User: An arginine stands out from a helix on my target, 50S ribosomal protein L9 from Bacilli, and I have a nanobody designed against that face.

Target sequence: MAKAERLKATLEAVTVELKAKVGADGRVFGSVSSKQVVQGLEKQAGIKIDKRKMTMDPIRSLGVTKVPVKLHHDVEAIFNVHVSEEK

Starting nanobody: DVQLVESGGGLVQPGGSLRLSCAASGDSISDAAVGWYRQAPGKQRELVATILFDDTIYYADSVKGRFTISRDNAKNTVYLQMNSLRPEDTAVYYCNAIIPRGGGGVDNYWGQGTLVTVSS

How do they meet?

Advisor: All structures and binding outcomes here come from a predictive model, not from measurement. Numbering runs sequentially along each chain, without an antibody scheme. That arginine, Arg6, lies on a target helix running past Lys3 to Ala13, which faces the binder's CDR loops. The binder's framework and CDR2 cover a second target patch, Glu42 to Gly46.

User: In the first round, is changing the binder's aspartate 107 to serine deleterious to binding?

Advisor: No, it is predicted to be neutral. Neither side chain at this CDR3 position keeps a steady contact with the target, so the starting nanobody remains the working design.

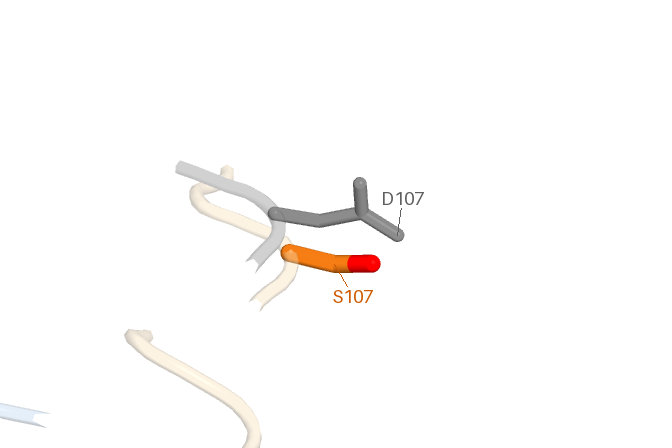
Aspartate 107 to serine, with no target residue near enough to draw; close-ups show old side chains in gray, new ones in orange and target residues in blue. In every panel, a dashed line is a polar contact in that particular model; a bond that most other predictions lack is treated as absent in the text.

User: I'm worried that proline 100 to isoleucine with asparagine 108 to lysine might wreck binding. Should I be?

Advisor: No, the pair should enhance predicted binding. In CDR3, Pro100 rests on the target's Ala9, while Ile100 covers Arg6 too. Asn108 only grazes the target's Ala13, whereas Lys108 lies against it and hydrogen-bonds to its backbone. Either longer reach could explain the gain. Both edits enter the working design.

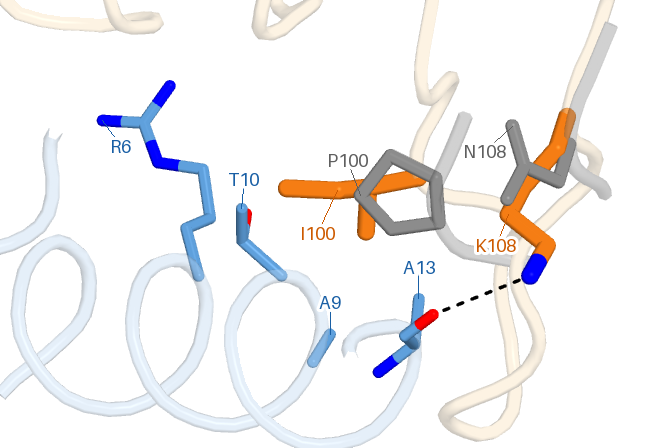
Proline 100 to isoleucine and asparagine 108 to lysine, beside target Arg6, Ala9, Thr10 and Ala13.

User: Does aspartate 31 to leucine lose or gain affinity?

Advisor: It loses predicted affinity. Asp31 in CDR1 forms a salt bridge with the target's Arg6. Leucine still touches the arginine but cannot pair with its charge, a likely cost in this design. Asp31 stays.

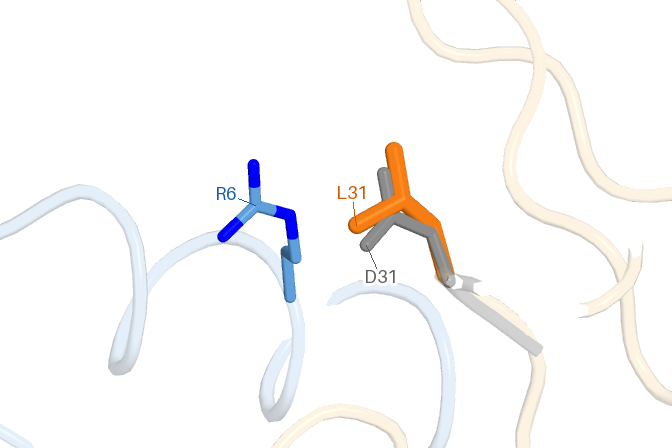
Aspartate 31 to leucine, beside target Arg6.

User: How does tyrosine 58 to arginine affect the thermodynamic favourability of binding?

Advisor: It goes down in the prediction. Tyr58 in CDR2 lies against the target's Glu42 and Gly46. Arginine keeps Gly46 and forms a salt bridge with Glu42, but the binder's Phe53 loses the target's Lys3. An exposed charge pair apparently cannot replace the flat ring, so Tyr58 stays.

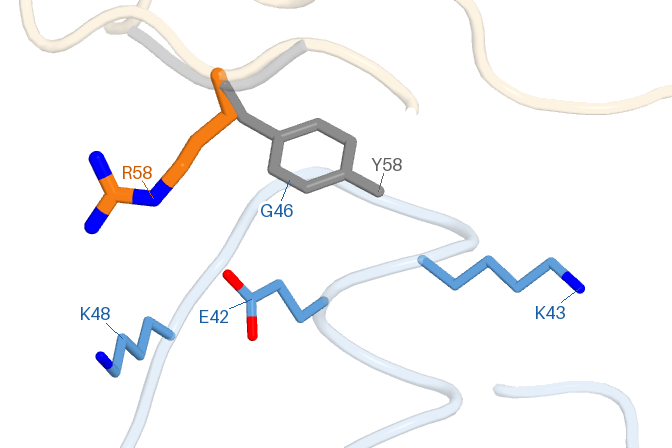
Tyrosine 58 to arginine, among target Glu42, Lys43, Gly46 and Lys48.

User: Are tyrosine 58 to asparagine, isoleucine 100 to glutamate and valine 106 to phenylalanine harmful together?

Advisor: Yes, severely, the prediction says, and they are dropped. The original residues cover the target's Glu42, Gly46, Arg6, Ala9 and Ala13. The variant cannot be placed confidently, so its contacts are unknown and no single edit takes the blame.

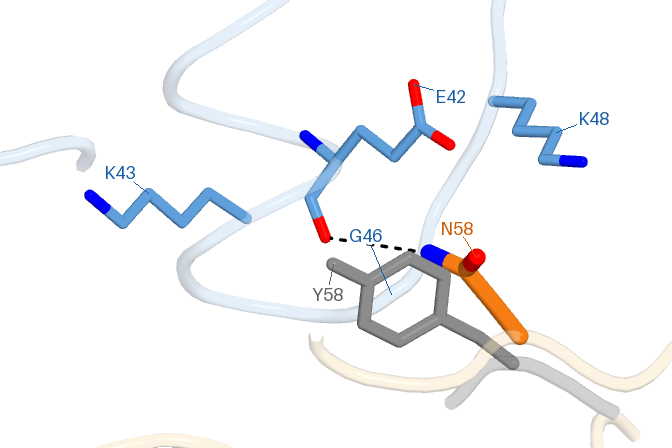
Tyrosine 58 to asparagine, among target Glu42, Lys43, Gly46 and Lys48.

User: Should I worry about phenylalanine 53 to lysine?

Advisor: Yes, binding is predicted to worsen sharply, with no reliable binding arrangement. Phe53 in CDR2 nestles among the target's Lys3, Arg6 and Leu7. Lysine probably sacrifices that hydrophobic fit while bringing positive charge to a positive patch. Phe53 stays.

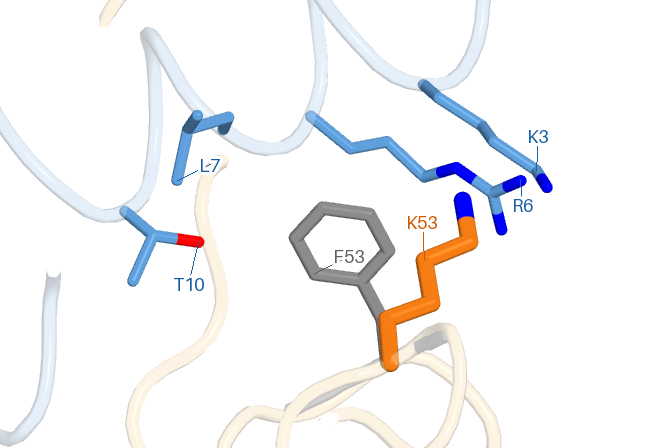
Phenylalanine 53 to lysine, overlaid on the earlier design's pose, near target Lys3, Arg6, Leu7 and Thr10.

User: Is affinity lost or gained with alanine 33 to threonine?

Advisor: The model predicts a gain. Ala33 in CDR1 hardly reaches the target's Thr10, while threonine settles against it, plausibly filling a small gap. Thr33 joins the working design.

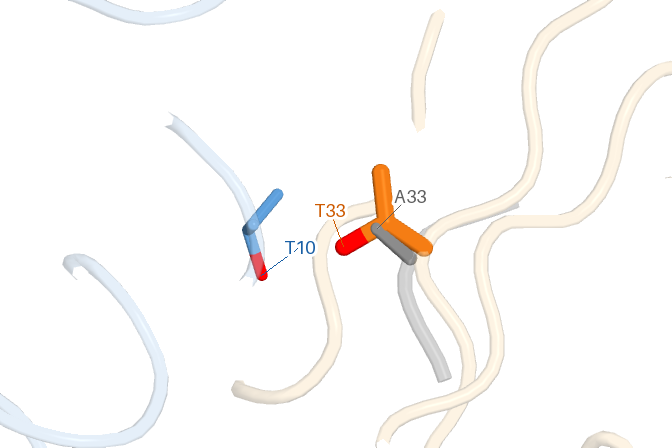
Alanine 33 to threonine, beside target Thr10.

User: What happens to favourability with threonine 50 to glycine, leucine 52 to tyrosine and phenylalanine 53 to methionine?

Advisor: Predicted favourability falls steeply, and none is kept. In CDR2, Thr50 and Leu52 brush the target's Ala45 to Ile47 stretch, while Phe53 sits on the Arg6 helix. Losing the ring may matter, but without a dependable model of the complex, the causes stay entangled.

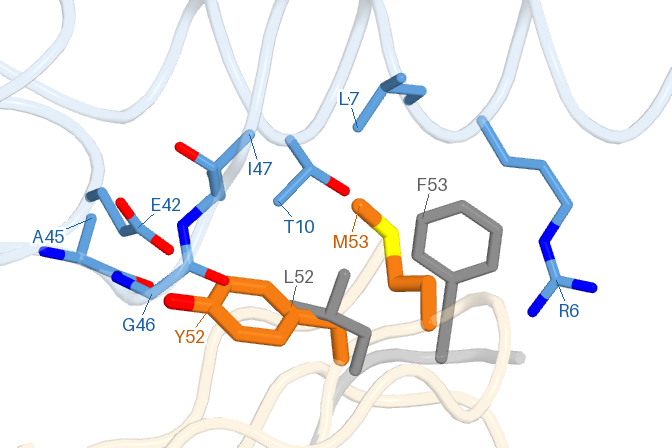
Phenylalanine 53 to methionine and leucine 52 to tyrosine, overlaid on the earlier pose, near target Arg6, Leu7, Gly46 and Ile47.

User: Is tyrosine 58 to asparagine with lysine 108 to phenylalanine deleterious?

Advisor: Yes, strongly so in the prediction. Asn58 trades the ring's contact with the target's Glu42, Lys43 and Gly46 for hydrogen bonds to Lys48 and the Gly46 backbone. Phe108 touches the target's Ala13 but cannot make lysine's hydrogen bond, and the binder's Ile98 slips off Ala13. The new bonds seem poor compensation, and both edits are discarded.

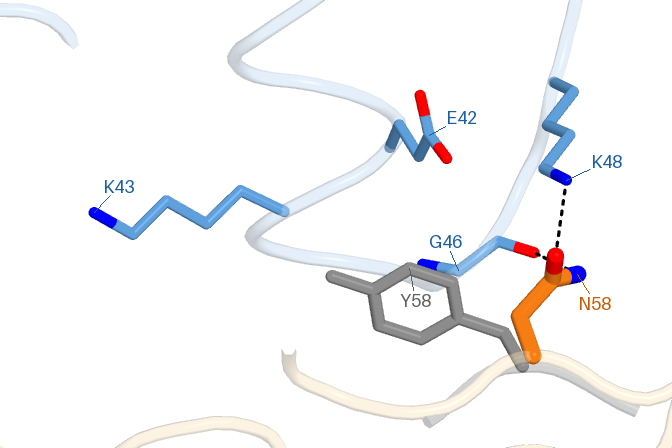
Tyrosine 58 to asparagine, with target Glu42, Lys43, Gly46 and Lys48.

User: Might aspartate 31 to isoleucine plus valine 106 to isoleucine wreck binding?

Advisor: Yes, predicted binding is much worse. Asp31 holds the target's Arg6 through a salt bridge and a backbone hydrogen bond, whereas Ile31 just skims it. Ile106, though larger than valine, keeps the target's Ala9 and loses Ala13. Either loss could contribute, and neither edit stays.

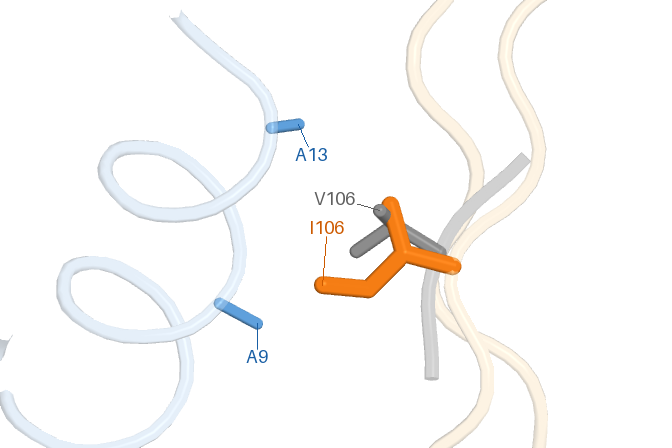
Valine 106 to isoleucine, beside target Ala9 and Ala13.

User: Do aspartate 31 to glycine and leucine 52 to glutamate lose or gain affinity?

Advisor: They lose a great deal of predicted affinity and are set aside. Glycine cannot pair with the target's Arg6, and glutamate brings charge where Leu52 brushes the target's nonpolar Gly46 and Ile47. These are only possible causes, since the variant's placement is uncertain.

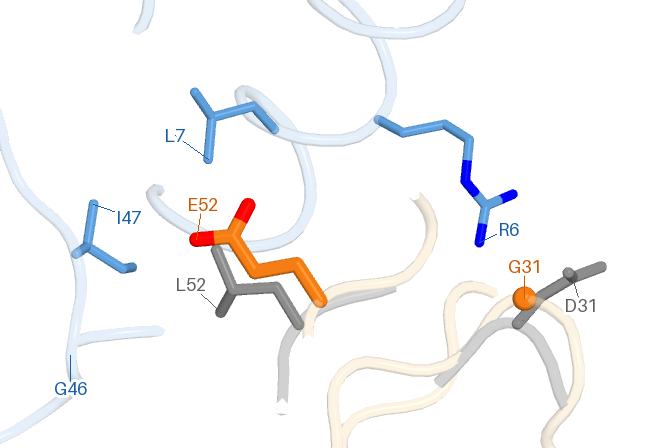
Aspartate 31 to glycine and leucine 52 to glutamate, near target Arg6, Leu7, Gly46 and Ile47.

User: How does favourability respond to leucine 52 to valine, valine 106 to leucine and lysine 108 to tyrosine?

Advisor: It is computed to drop sharply, so the working design stands. Val106 and Lys108 both meet the target's Ala13, where bulkier residues might crowd the helix. No trustworthy complex emerges to separate that from the trimming of Leu52.

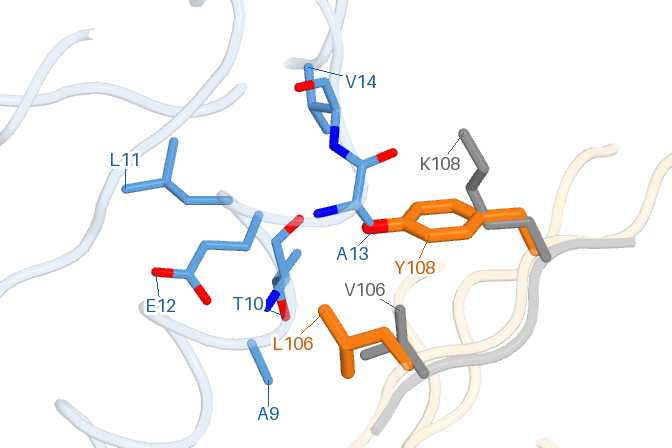
Lysine 108 to tyrosine and valine 106 to leucine, overlaid on the earlier pose, along target Ala9 to Val14.

User: Is aspartate 107 to serine deleterious in the current working design?

Advisor: No, the prediction is again neutral. Neither residue engages the target steadily, and Asp107 stays.

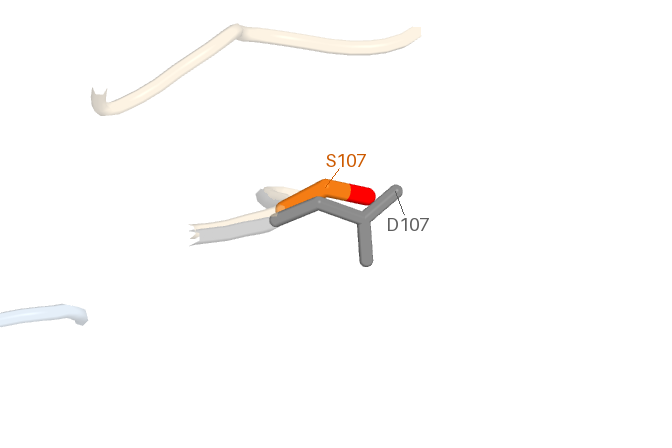
Aspartate 107 to serine, with no target residue close enough to draw.

User: Should I fear phenylalanine 53 to tryptophan, tyrosine 58 to threonine and lysine 108 to proline?

Advisor: Yes, binding is expected to suffer badly, and all are rejected. They alter both CDR2 rings that rest on the target and remove lysine's hydrogen bond to the target's Ala13. The model finds no convincing fit, so tryptophan cannot be judged alone.

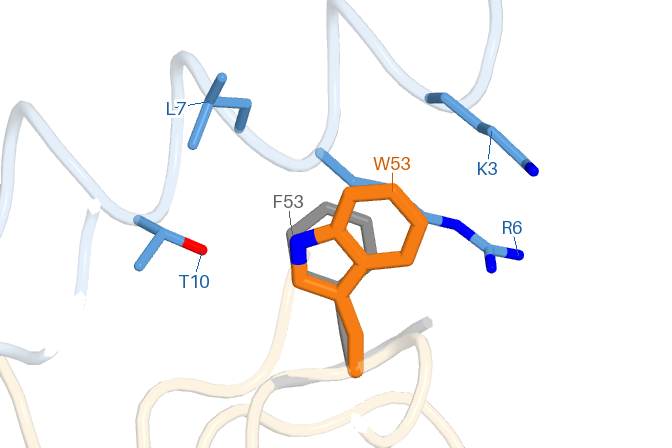
Phenylalanine 53 to tryptophan, near target Lys3, Arg6, Leu7 and Thr10.

User: Do threonine 33 to valine and threonine 50 to histidine gain or lose affinity?

Advisor: They lose predicted affinity heavily, leaving no credible docking, and both threonines stay. Valine matches Thr33's shape against the target's Thr10 but lacks its hydroxyl. Histidine adds bulk beside the target's Ala45 and Gly46. Either could be responsible.

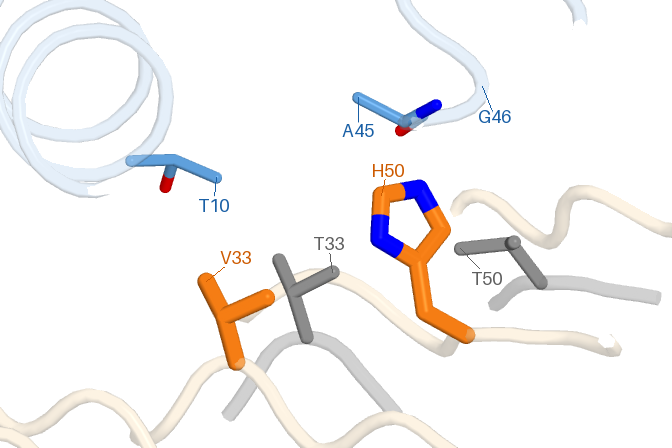
Threonine 50 to histidine and threonine 33 to valine, near target Thr10, Ala45 and Gly46.

User: How is favourability affected by threonine 50 to tyrosine alone?

Advisor: It goes far down in the model, and Thr50 stays. Threonine touches the target's Ala45 and Gly46 only lightly, yet the tyrosine variant has no well-defined position on the target. Light contact, it seems, need not mean room for a ring.

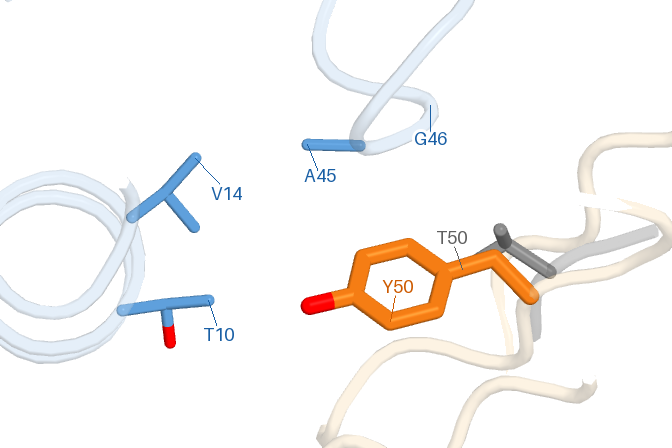
Threonine 50 to tyrosine, near target Thr10, Val14, Ala45 and Gly46.

User: Is the combination of aspartate 31 to leucine, isoleucine 57 to leucine and valine 106 to serine deleterious?

Advisor: No, it is predicted to be advantageous, and all three enter the working design. Ser106 still touches the target's Ala9 and adds a hydrogen bond to its backbone, though positions 106 and 108 stop packing against Ala13. Leu31 gives up aspartate's bonds to the target's Arg6 and scarcely reaches it. Position 57 in CDR2 has no lasting target contact either way. Since Leu31 alone hurt an earlier design, serine's bond is a plausible source of the gain, but nothing isolates it.

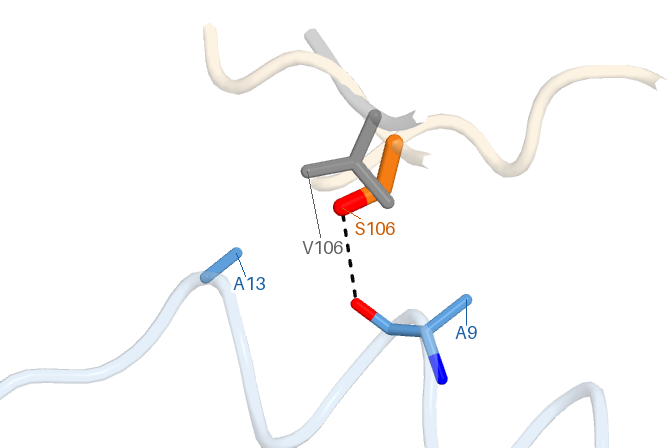
Valine 106 to serine, beside target Ala9 and Ala13.

User: I'm worried about isoleucine 98 to tryptophan. Should I be?

Advisor: Yes, predicted binding worsens greatly. Ile98 in CDR3 fits against the target's Thr10 and Ala13. Tryptophan keeps Thr10 but leaves Ala13 for Ala45 and Ile47. The binder's Lys108 regains packing on Ala13, but Thr50 loses a hydrogen bond it now makes to the target's Ala45 backbone. The large ring probably disturbs its neighbours, so Ile98 stays.

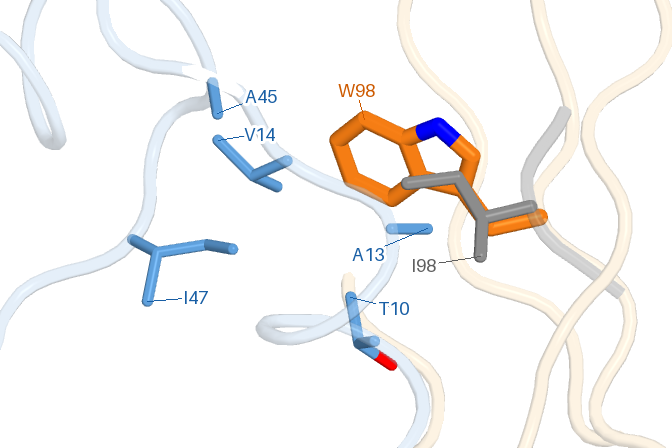
Isoleucine 98 to tryptophan, among target Thr10, Ala13, Val14, Ala45 and Ile47.

User: Do isoleucine 100 to valine, arginine 101 to tyrosine and aspartate 107 to serine lose or gain affinity?

Advisor: Neither, by the prediction. Val100 meets the target's Arg6 and Ala9 as isoleucine does, and the other two CDR3 positions form no steady target contact before or after. The working design is unchanged.

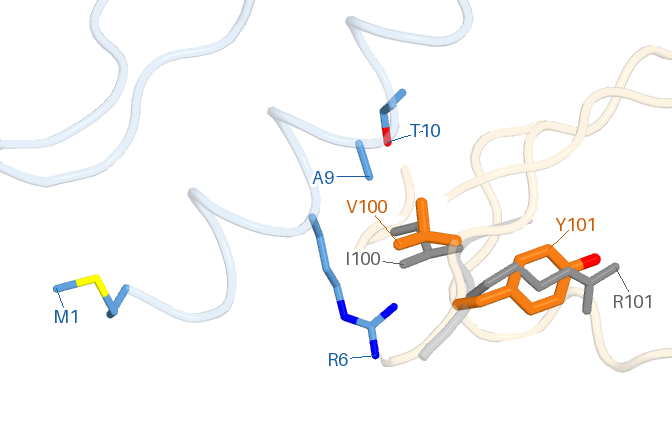
Isoleucine 100 to valine and arginine 101 to tyrosine, near target Met1, Arg6, Ala9 and Thr10.

User: Which design comes out best overall?

Advisor: The one carrying Leu31, Thr33, Leu57, Ile100, Ser106 and Lys108. It is predicted to bind far better than the start, with a confidently modelled interface.

Final sequence: DVQLVESGGGLVQPGGSLRLSCAASGDSISLATVGWYRQAPGKQRELVATILFDDTLYYADSVKGRFTISRDNAKNTVYLQMNSLRPEDTAVYYCNAIIIRGGGGSDKYWGQGTLVTVSS

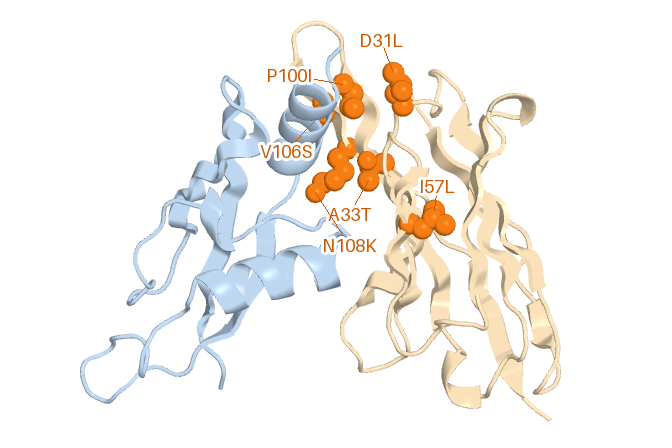
The final complex, with the target pale blue, the binder pale orange and side chains that differ from the start as orange spheres.

User: What does this target want from a binder?

Advisor: Along the target's Arg6 helix, the predictions favour a close, mostly hydrophobic fit: the binder's Phe53 against Lys3, Arg6, Leu7 and Thr10, Thr33 on Thr10, Ile98 on Thr10 and Ala13, and isoleucine or valine at 100 over Arg6 and Ala9. Polar residues complete it, with the binder's Ser106 and Lys108 bonding to the backbone of Ala9 and Ala13, and Asp54 pairing with Lys3.

On the target's second patch, they favour the binder's Tyr58 over Glu42 and Gly46, and a small Thr50 bonding to the Ala45 backbone. Framework Leu47 covers the target's Lys43 to Ala45 and Tyr37 bonds to the Gln44 backbone, though neither is varied here.

They disfavour large rings at binder positions 50 and 98, lysine at 53, and swapping Tyr58 for a charge pair. The salt bridge from position 31 to the target's Arg6 appears useful but dispensable alongside other edits, and changes at 101 and 107 seem to offer little.